The target was an archaeal NADH:ubiquinone oxidoreductase, or possibly one domain of it.

Target sequence: MCKLTYLMWREYSLAPSVLEVLKQEFQGEYTREKVFSFVKVQKEKYFDAAKLLRENGFERLLTVSAIDWLDENEFEVYFLVYNPAENVYVKVSTRIPRENPEIQSLSSIWENSAMHEREVWELFGITFEGNTMLKPLFLEGWKGPHPFLKDFDWRKYVKEFPM

Its binding site consisted mainly of β-strands, with aromatic and aliphatic side chains among polar ones, and extended onto the N-terminal loop. A 90-residue minibinder met this surface chiefly through four strands of its own.

Starting binder: MKEKLLKVVERLKSKEQPIEEFVRDLVETIAEFMRKETGSDDITIHMEVFKELDSDEYLVYVVVRAKKHAFDIMLLHVDDKLVAVEVEEQ

Modelled complex:
């Protein structure tokens, strides 16, 4: 039985690429060349990888997100970035222990990382060191476990919370 | 297994369809492939869809797992067509 465990629909804005400018100037059709790259790093290299990518034209952070690998007792933390000049997408991922999960925030590199990281914290309990926005967003008033953990039992936490 | 998954997903390039139909077909295609290749009905799919604000362009990111196998899949859907796919084993 297939189980869709996570679906997120996001909108983002792209700056015009060099190819789009050339199409306009020459009234021609352009072919958008797409390069997808997947990079796995150790937790200790996560921040340095992000910094390197930012310094090399990856101006657009699309998301910071996580996957609960319960059977392996780990979270996967990843971010997706885009370089509009080169028309290249990169996923950078790492694995962190599921117990006391923490990782360096990317909010000093891309400001919009802070909100993505806050969502991950609310949903998975992963702490992003240096993120000043770690407050409830979707679960204001919630004091139980994070609801996107695969071992979460919602039947134990169906309660009314006073505000 | 990676190369076979890429080929099966690339068959969706022959269709012209809205993103909602594409995502449904994509999930079904991936799940059927994984069940056939692994013999497992325990298949998990993690998906993110990113829409560009000014066009009919979608970046689709998928992680699929069954048994010991996991794959990252990155796709681009533009003007009702699948235009790019890449698959990597985790």
């Amino acid at each position: 039985m297939c189980k869709l465990t996570y679906l997120m629909w996001r909108e983002y804005s792209l700056a015009p690429s060099v190819l789009e400018v050339l199409k306009q100037e020459f009234q021609g059709e352009y072919t958008r060349e797409k390069v997808f790259s997947f990079v796995k790093v150790q937790k200790e290299k996560y921040f340095d990888a992000a910094k390197l990518l930012r310094e090399n034209g990856f101006e657009r952070l699309l998301t910071v997100s996580a996957i609960d690998w319960l059977d392996e007792n780990e979270f996967e933390v990843y971010f997706l970035v885009y370089n509009p000049a080169e028309n290249v997408y990169v996923k950078v991922s790492t694995r962190i222990p599921r117990e006391n999960p923490e990782i360096q925030s990317l909010s000093s590199i891309w400001e919009n990382s802070a909100m993505h990281e806050r969502e991950v914290w609310e949903l998975f309990g992963i702490t992003f060191e240096g993120n000043t926005m770690l407050k409830p967003l979707f679960l204001e008033g919630w004091k139980g476990p994070h609801p996107f953990l695969k071992d979460f039992d919602w039947r134990k936490y169906v309660k009314e919370f006073p505000m | 297994m990676k190369e076979k998954l890429l080929k099966v997903v690339e068959r969706l390039k022959s269709k012209e369809q809205p993103i909602e139909e594409f995502v449904r077909d994509l999930v079904e295609t991936i799940a059927e492939f994984m069940r056939k290749e692994t013999g497992s009905d325990d298949i998990t799919i993690h998906m993110e869809v990113f829409k560009e604000l000014d066009s009919d362009e979608y970046l689709v990111y998928v992680v699929v797992r069954a048994k010991k196998h996991a794959f990252d899949i990155m796709l681009l859907h533009v003007d009702d067509k699948l235009v790019a796919v890449e698959v990597e084993e985790q």

All structures and effects on binding described here were computed, and however reasonable they seem, none was measured. Each step made substitutions in the best design so far and was compared with it.

The first step combined H46W and E57W. On the binder's first strand, H46 lay against target Y6 and I67 and hydrogen-bonded to Y78, while E57 on the second strand only grazed the target. The variant ranked worse. W46 kept only the I67 contact, W57 found no steady partner, and the binder shifted, losing the bond from its E48 to target S65. Tryptophan may have been too bulky for the histidine's partly polar niche.

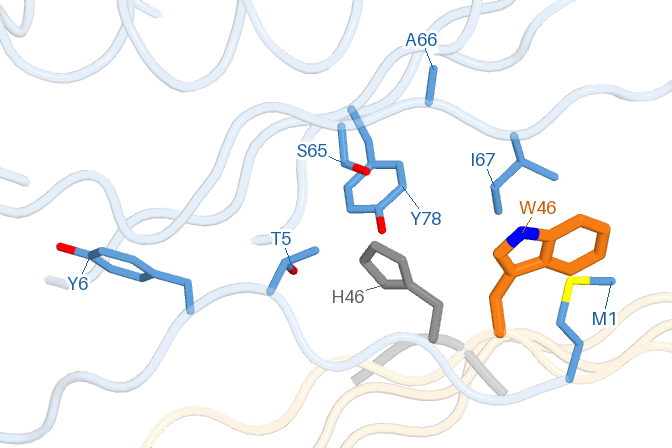
H46W is shown with the old side chain in gray, the new in orange, and target residues including Y6, I67 and Y78 in blue. Throughout, dashed lines are the polar contacts of just the one model drawn; some don't hold up in repeat predictions, and the text doesn't count them.

Next came T44W on the first strand and L53Y in the following loop, where the old residues brushed target T5 and S13, respectively. The ranking hardly moved. Y53 rested on S13 and formed a backbone hydrogen bond with target Y12, while W44 stayed marginal, suggesting that extra contact at this rim counted for little.

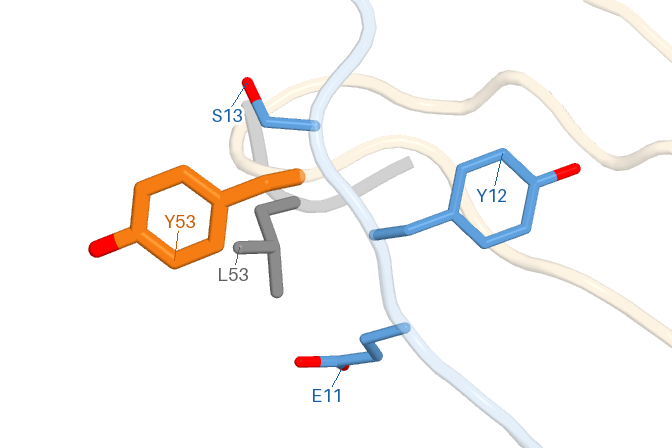
L53Y is shown beside target E11, Y12 and S13.

E48T was then paired with A84M. Binder E48 hydrogen-bonded to target S65 and Y78, and A84, on the fourth strand, touched target F36. Together the substitutions were expected to hurt. T48 traded both bonds for contact with target M8, a loss that probably outweighed the added reach of M84 to target E33 and K34.

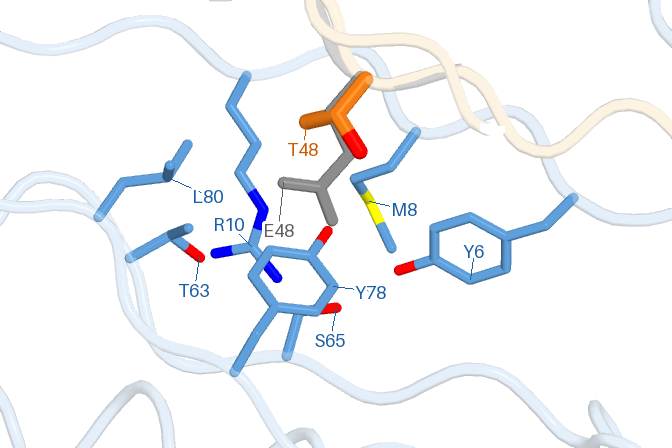
E48T appears among target M8, S65 and Y78.

L76E and A84W replaced a third-strand leucine lying against target K34 and the alanine beside target F36. This design also ranked worse. E76 had no lasting contact, W84 met target V35 instead, and binder L59 and M74 lost their hold on target F36 and F38, respectively. The added charge and bulk seemed to disturb packing around those rings.

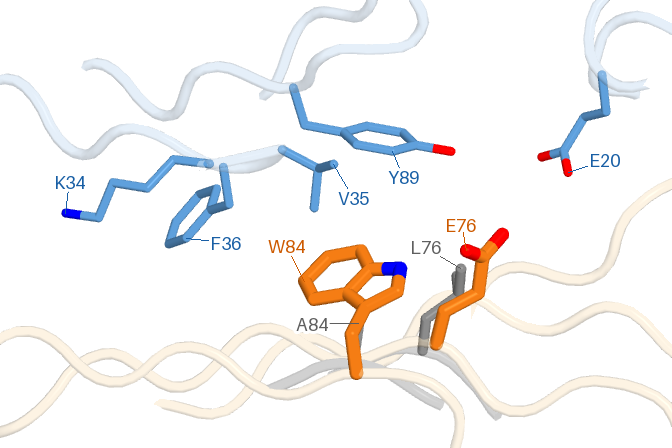
L76E and A84W are drawn with target K34, V35 and F36.

Another step shortened two side chains through E48D and L53A. The glutamate had bonded to target S65 and Y78, and the leucine had skimmed target S13. The result ranked worse. D48 retained only the Y78 bond, and A53 lost steady contact. Because aspartate preserved the charge, reach probably mattered at position 48, although that substitution was not tested alone.

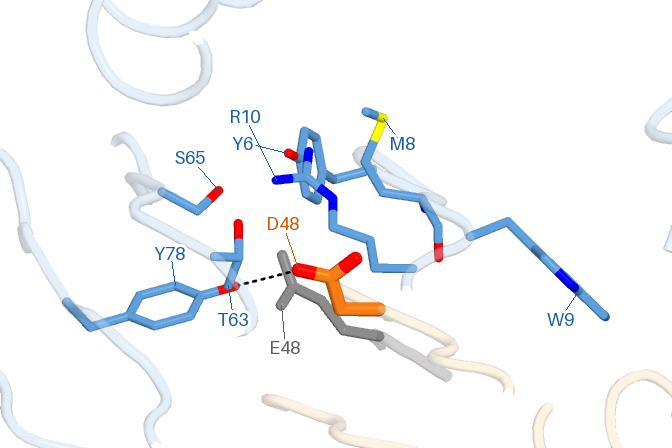
E48D is shown near target R10, T63, S65 and Y78.

D41F and I43W put aromatic rings into a binder loop that lightly touched target M1, C2 and K3. The pair was predicted to hurt. F41 settled against M1 and made a backbone hydrogen bond to K3, while W43 remained peripheral. These contacts did not explain the decline.

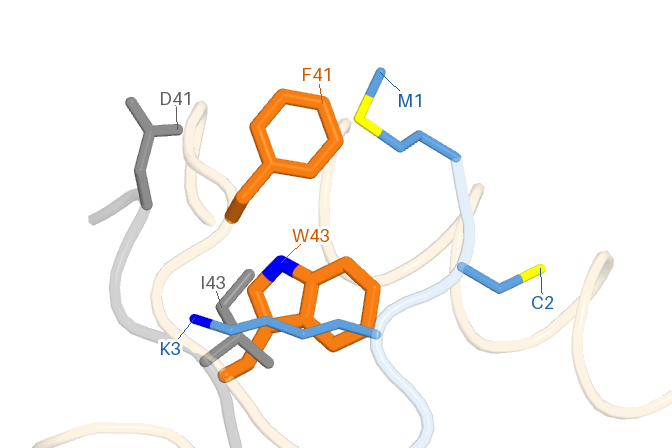
D41F and I43W appear beside target M1, C2 and K3.

A31Y and Q90V altered a helix residue touching target C2 and the binder's terminal glutamine, which hydrogen-bonded to target K40, E76 and R95. A worse ranking followed. Y31 added packing and a hydrogen bond with target M1, but V90 made only glancing contacts. Losing the glutamine's polar network was the likelier cost.

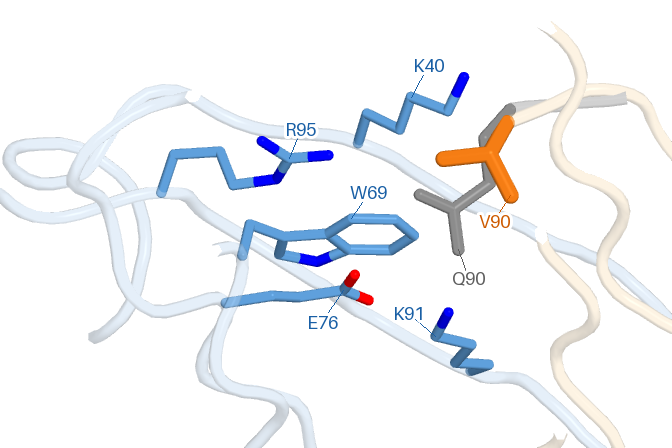
Q90V is drawn with target K40, W69, E76 and R95.

V49K and F50E introduced charges into the first strand, where V49 leaned on target W9 and F50 covered target Y12, L62, T63 and L80. The variant ranked worse. The binder shifted, K49 had no stable partner, and E50 kept only L62. Charged groups are costly to strip of water, which plausibly made them a poor match for these hydrophobic patches.

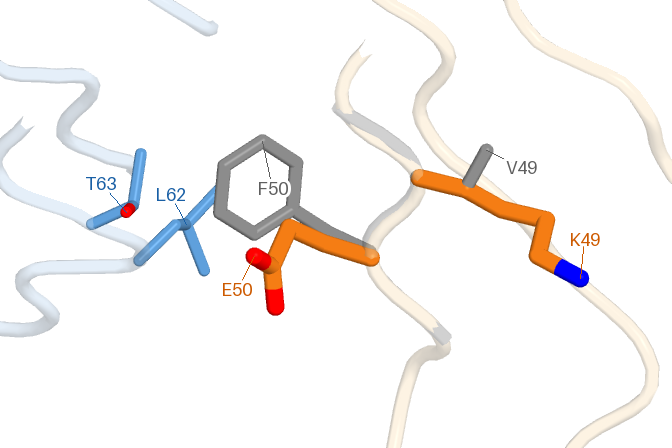
F50E and V49K are shown with target L62 and T63, the old binder overlaid on the new pose.

The next step joined E52L, at a first-strand residue grazing target L14, with L59Y, at a second-strand leucine against target F36 and Y89. It ranked far worse. L52 now packed against L14 and Y59 kept both partners, so the contacts left the large drop unexplained. Tyrosine's size or hydroxyl group might have fitted poorly between the two rings.

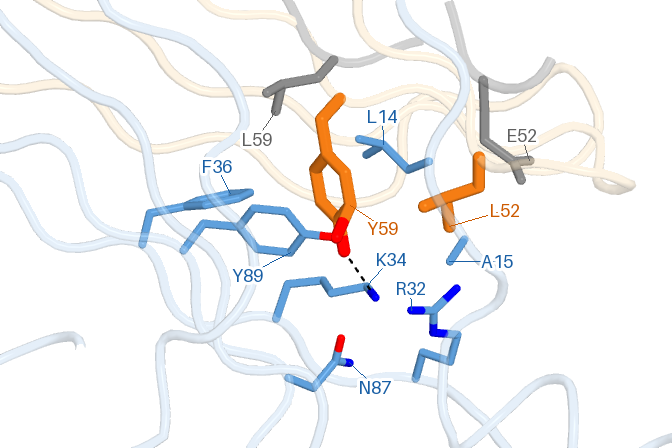
L59Y and E52L appear with target L14, F36 and Y89.

D41I and L53V changed loop residues with faint contacts, the former to target M1 and C2 and the latter to target S13. The design ranked about the same. V53 sat more closely on S13 and I41 stayed marginal, consistent with tolerant edge positions. The starting binder remained the best design so far.

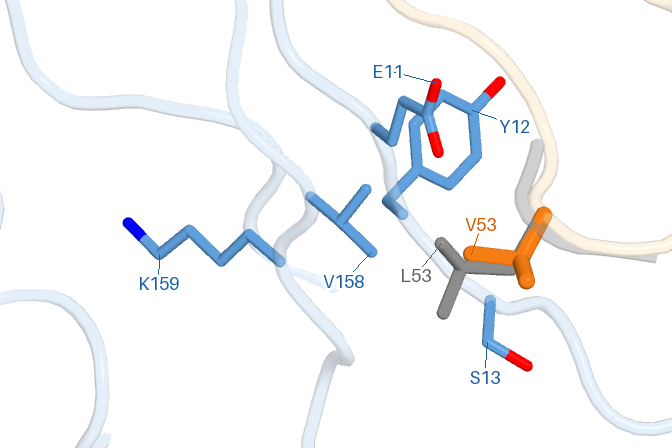
L53V is drawn near target Y12 and S13.

Q17L changed a loop residue with no steady target contact, and E88A trimmed a fourth-strand glutamate resting on target F38. This combination ranked better, and both substitutions were carried forward. A88 still touched F38, while L17 stayed out of the interface. Alanine may have preserved the packing without holding a charge against the ring, though an indirect benefit from L17 was also possible.

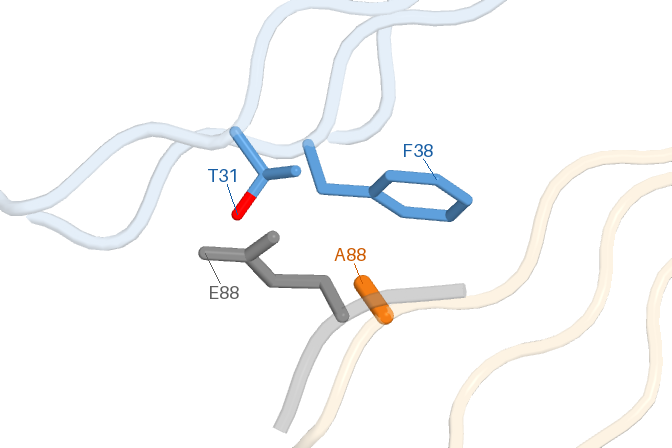
E88A is shown with target T31 and F38.

R65M and Q90K were tried on this new background. Both old residues touched target W69; R65 also formed a salt bridge with target D71, and Q90 bonded to target K40, E76 and R95. The substitutions were expected to hurt. Both kept W69, but M65 lost the bridge, and K90 exchanged its hydrogen bonds for a salt bridge to E76. Repulsion from nearby target K91 may have offset that new attraction.

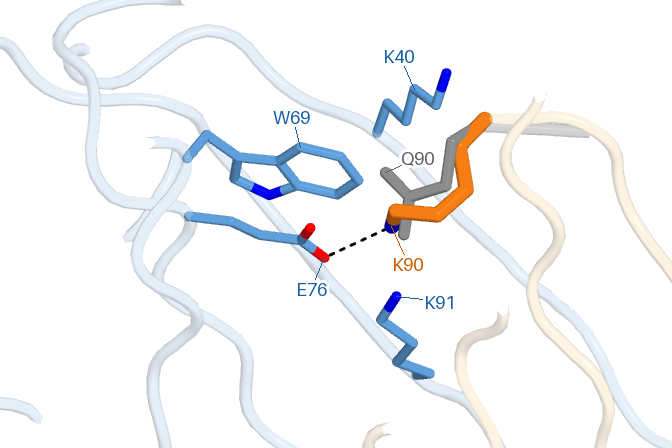
Q90K appears among target K40, W69, E76 and K91, with the old binder superimposed on the new pose.

F50I and V63F removed one ring and added another. Binder F50 then contacted target L62, T63 and L80, while V63 on the second strand met target I67 and W69. The pair ranked better and was kept in the best design so far. I50 retained L62 and T63, and F63 retained both partners. Binder E48 gained a hydrogen bond to target T63, and binder R65 a salt bridge to target E72. Redistributing hydrophobic bulk perhaps improved the overall fit, but neither substitution could be credited separately.

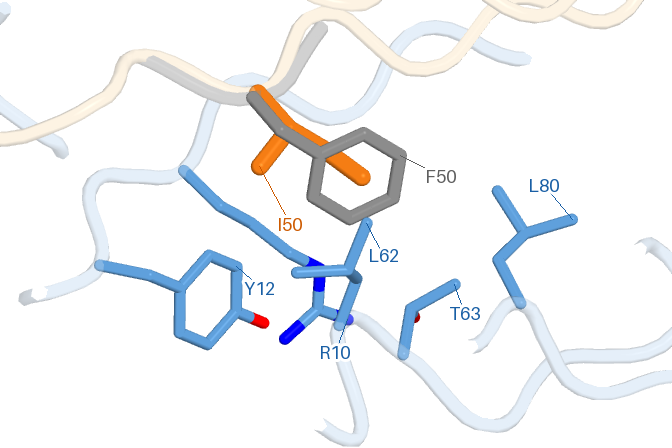
F50I is drawn with target L62, T63 and L80, the old binder laid over the new pose.

V49M and M74W followed. V49 lay on target W9 and shared a backbone hydrogen bond with target R10, while M74 on the third strand touched target F36 and F38. The design ranked far worse. W74 additionally reached target L80, Y89 and K91, but the binder shifted, M49 lost both interactions, and the new links to target T63 and E72 vanished. The large ring may have displaced the binder, or losing strand-favoring valine may have loosened the backbone pairing.

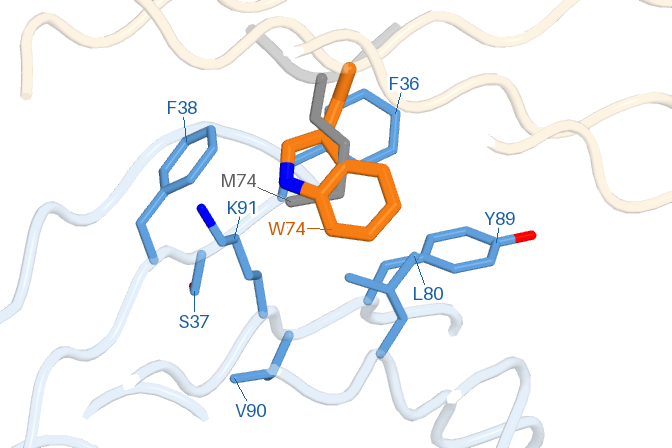
M74W is shown among target F36, F38, L80, Y89 and K91.

T44L was combined with Y61V. T44 only brushed target T5, whereas second-strand Y61 nestled against target Y78, L80 and K91 and hydrogen-bonded to that lysine. These substitutions were expected to hurt greatly. L44 remained peripheral, and V61 kept just a trace of contact with L80. Since position 44 had earlier accepted tryptophan, the missing tyrosine was the probable cause.

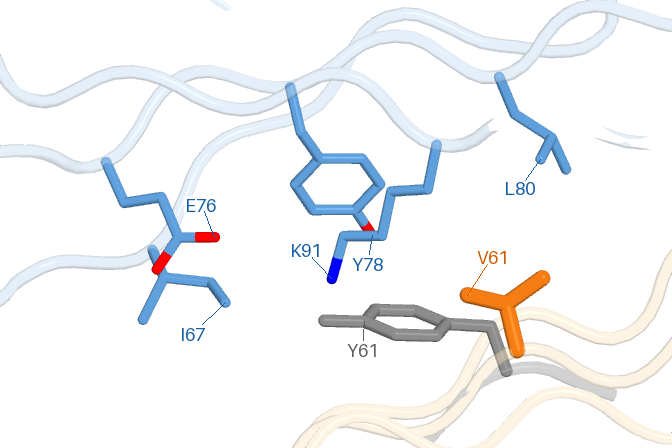
Y61V appears beside target Y78, L80 and K91.

The best design overall carried Q17L, F50I, V63F and E88A. It ranked better than the start, and its interface was predicted with confidence.

Final binder: MKEKLLKVVERLKSKELPIEEFVRDLVETIAEFMRKETGSDDITIHMEVIKELDSDEYLVYVFVRAKKHAFDIMLLHVDDKLVAVEVAEQ

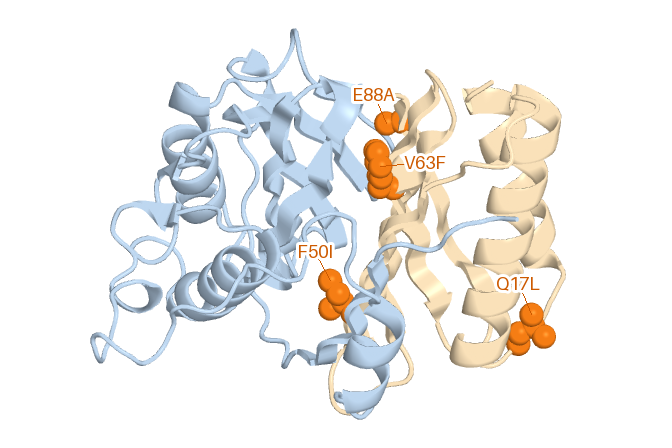
The final complex shows the target in pale blue and the binder in pale orange, with substituted side chains as orange spheres.

For this target, the predictions favored a first binder strand paired with the backbone of target M8, R10 and Y12. Along it, they preferred histidine at 46, a full-length glutamate at 48 reaching the target's hydroxyl groups, and branched hydrophobic residues at 49 and 50. Across the other strands, they favored tyrosine at 61, moderately sized nonpolar residues at 59, 74 and 76, and alanine at 84, with R65 and Q90 supplying polar links. Phenylalanine at 63 was favored in company with I50, and alanine at 88 in company with L17. Designs ranked worse when they put charge on the hydrophobic patches, shortened hydrogen-bonding side chains, or placed larger rings at 46, 59, 74 or 84, and extra contacts at the rim brought no predicted gain.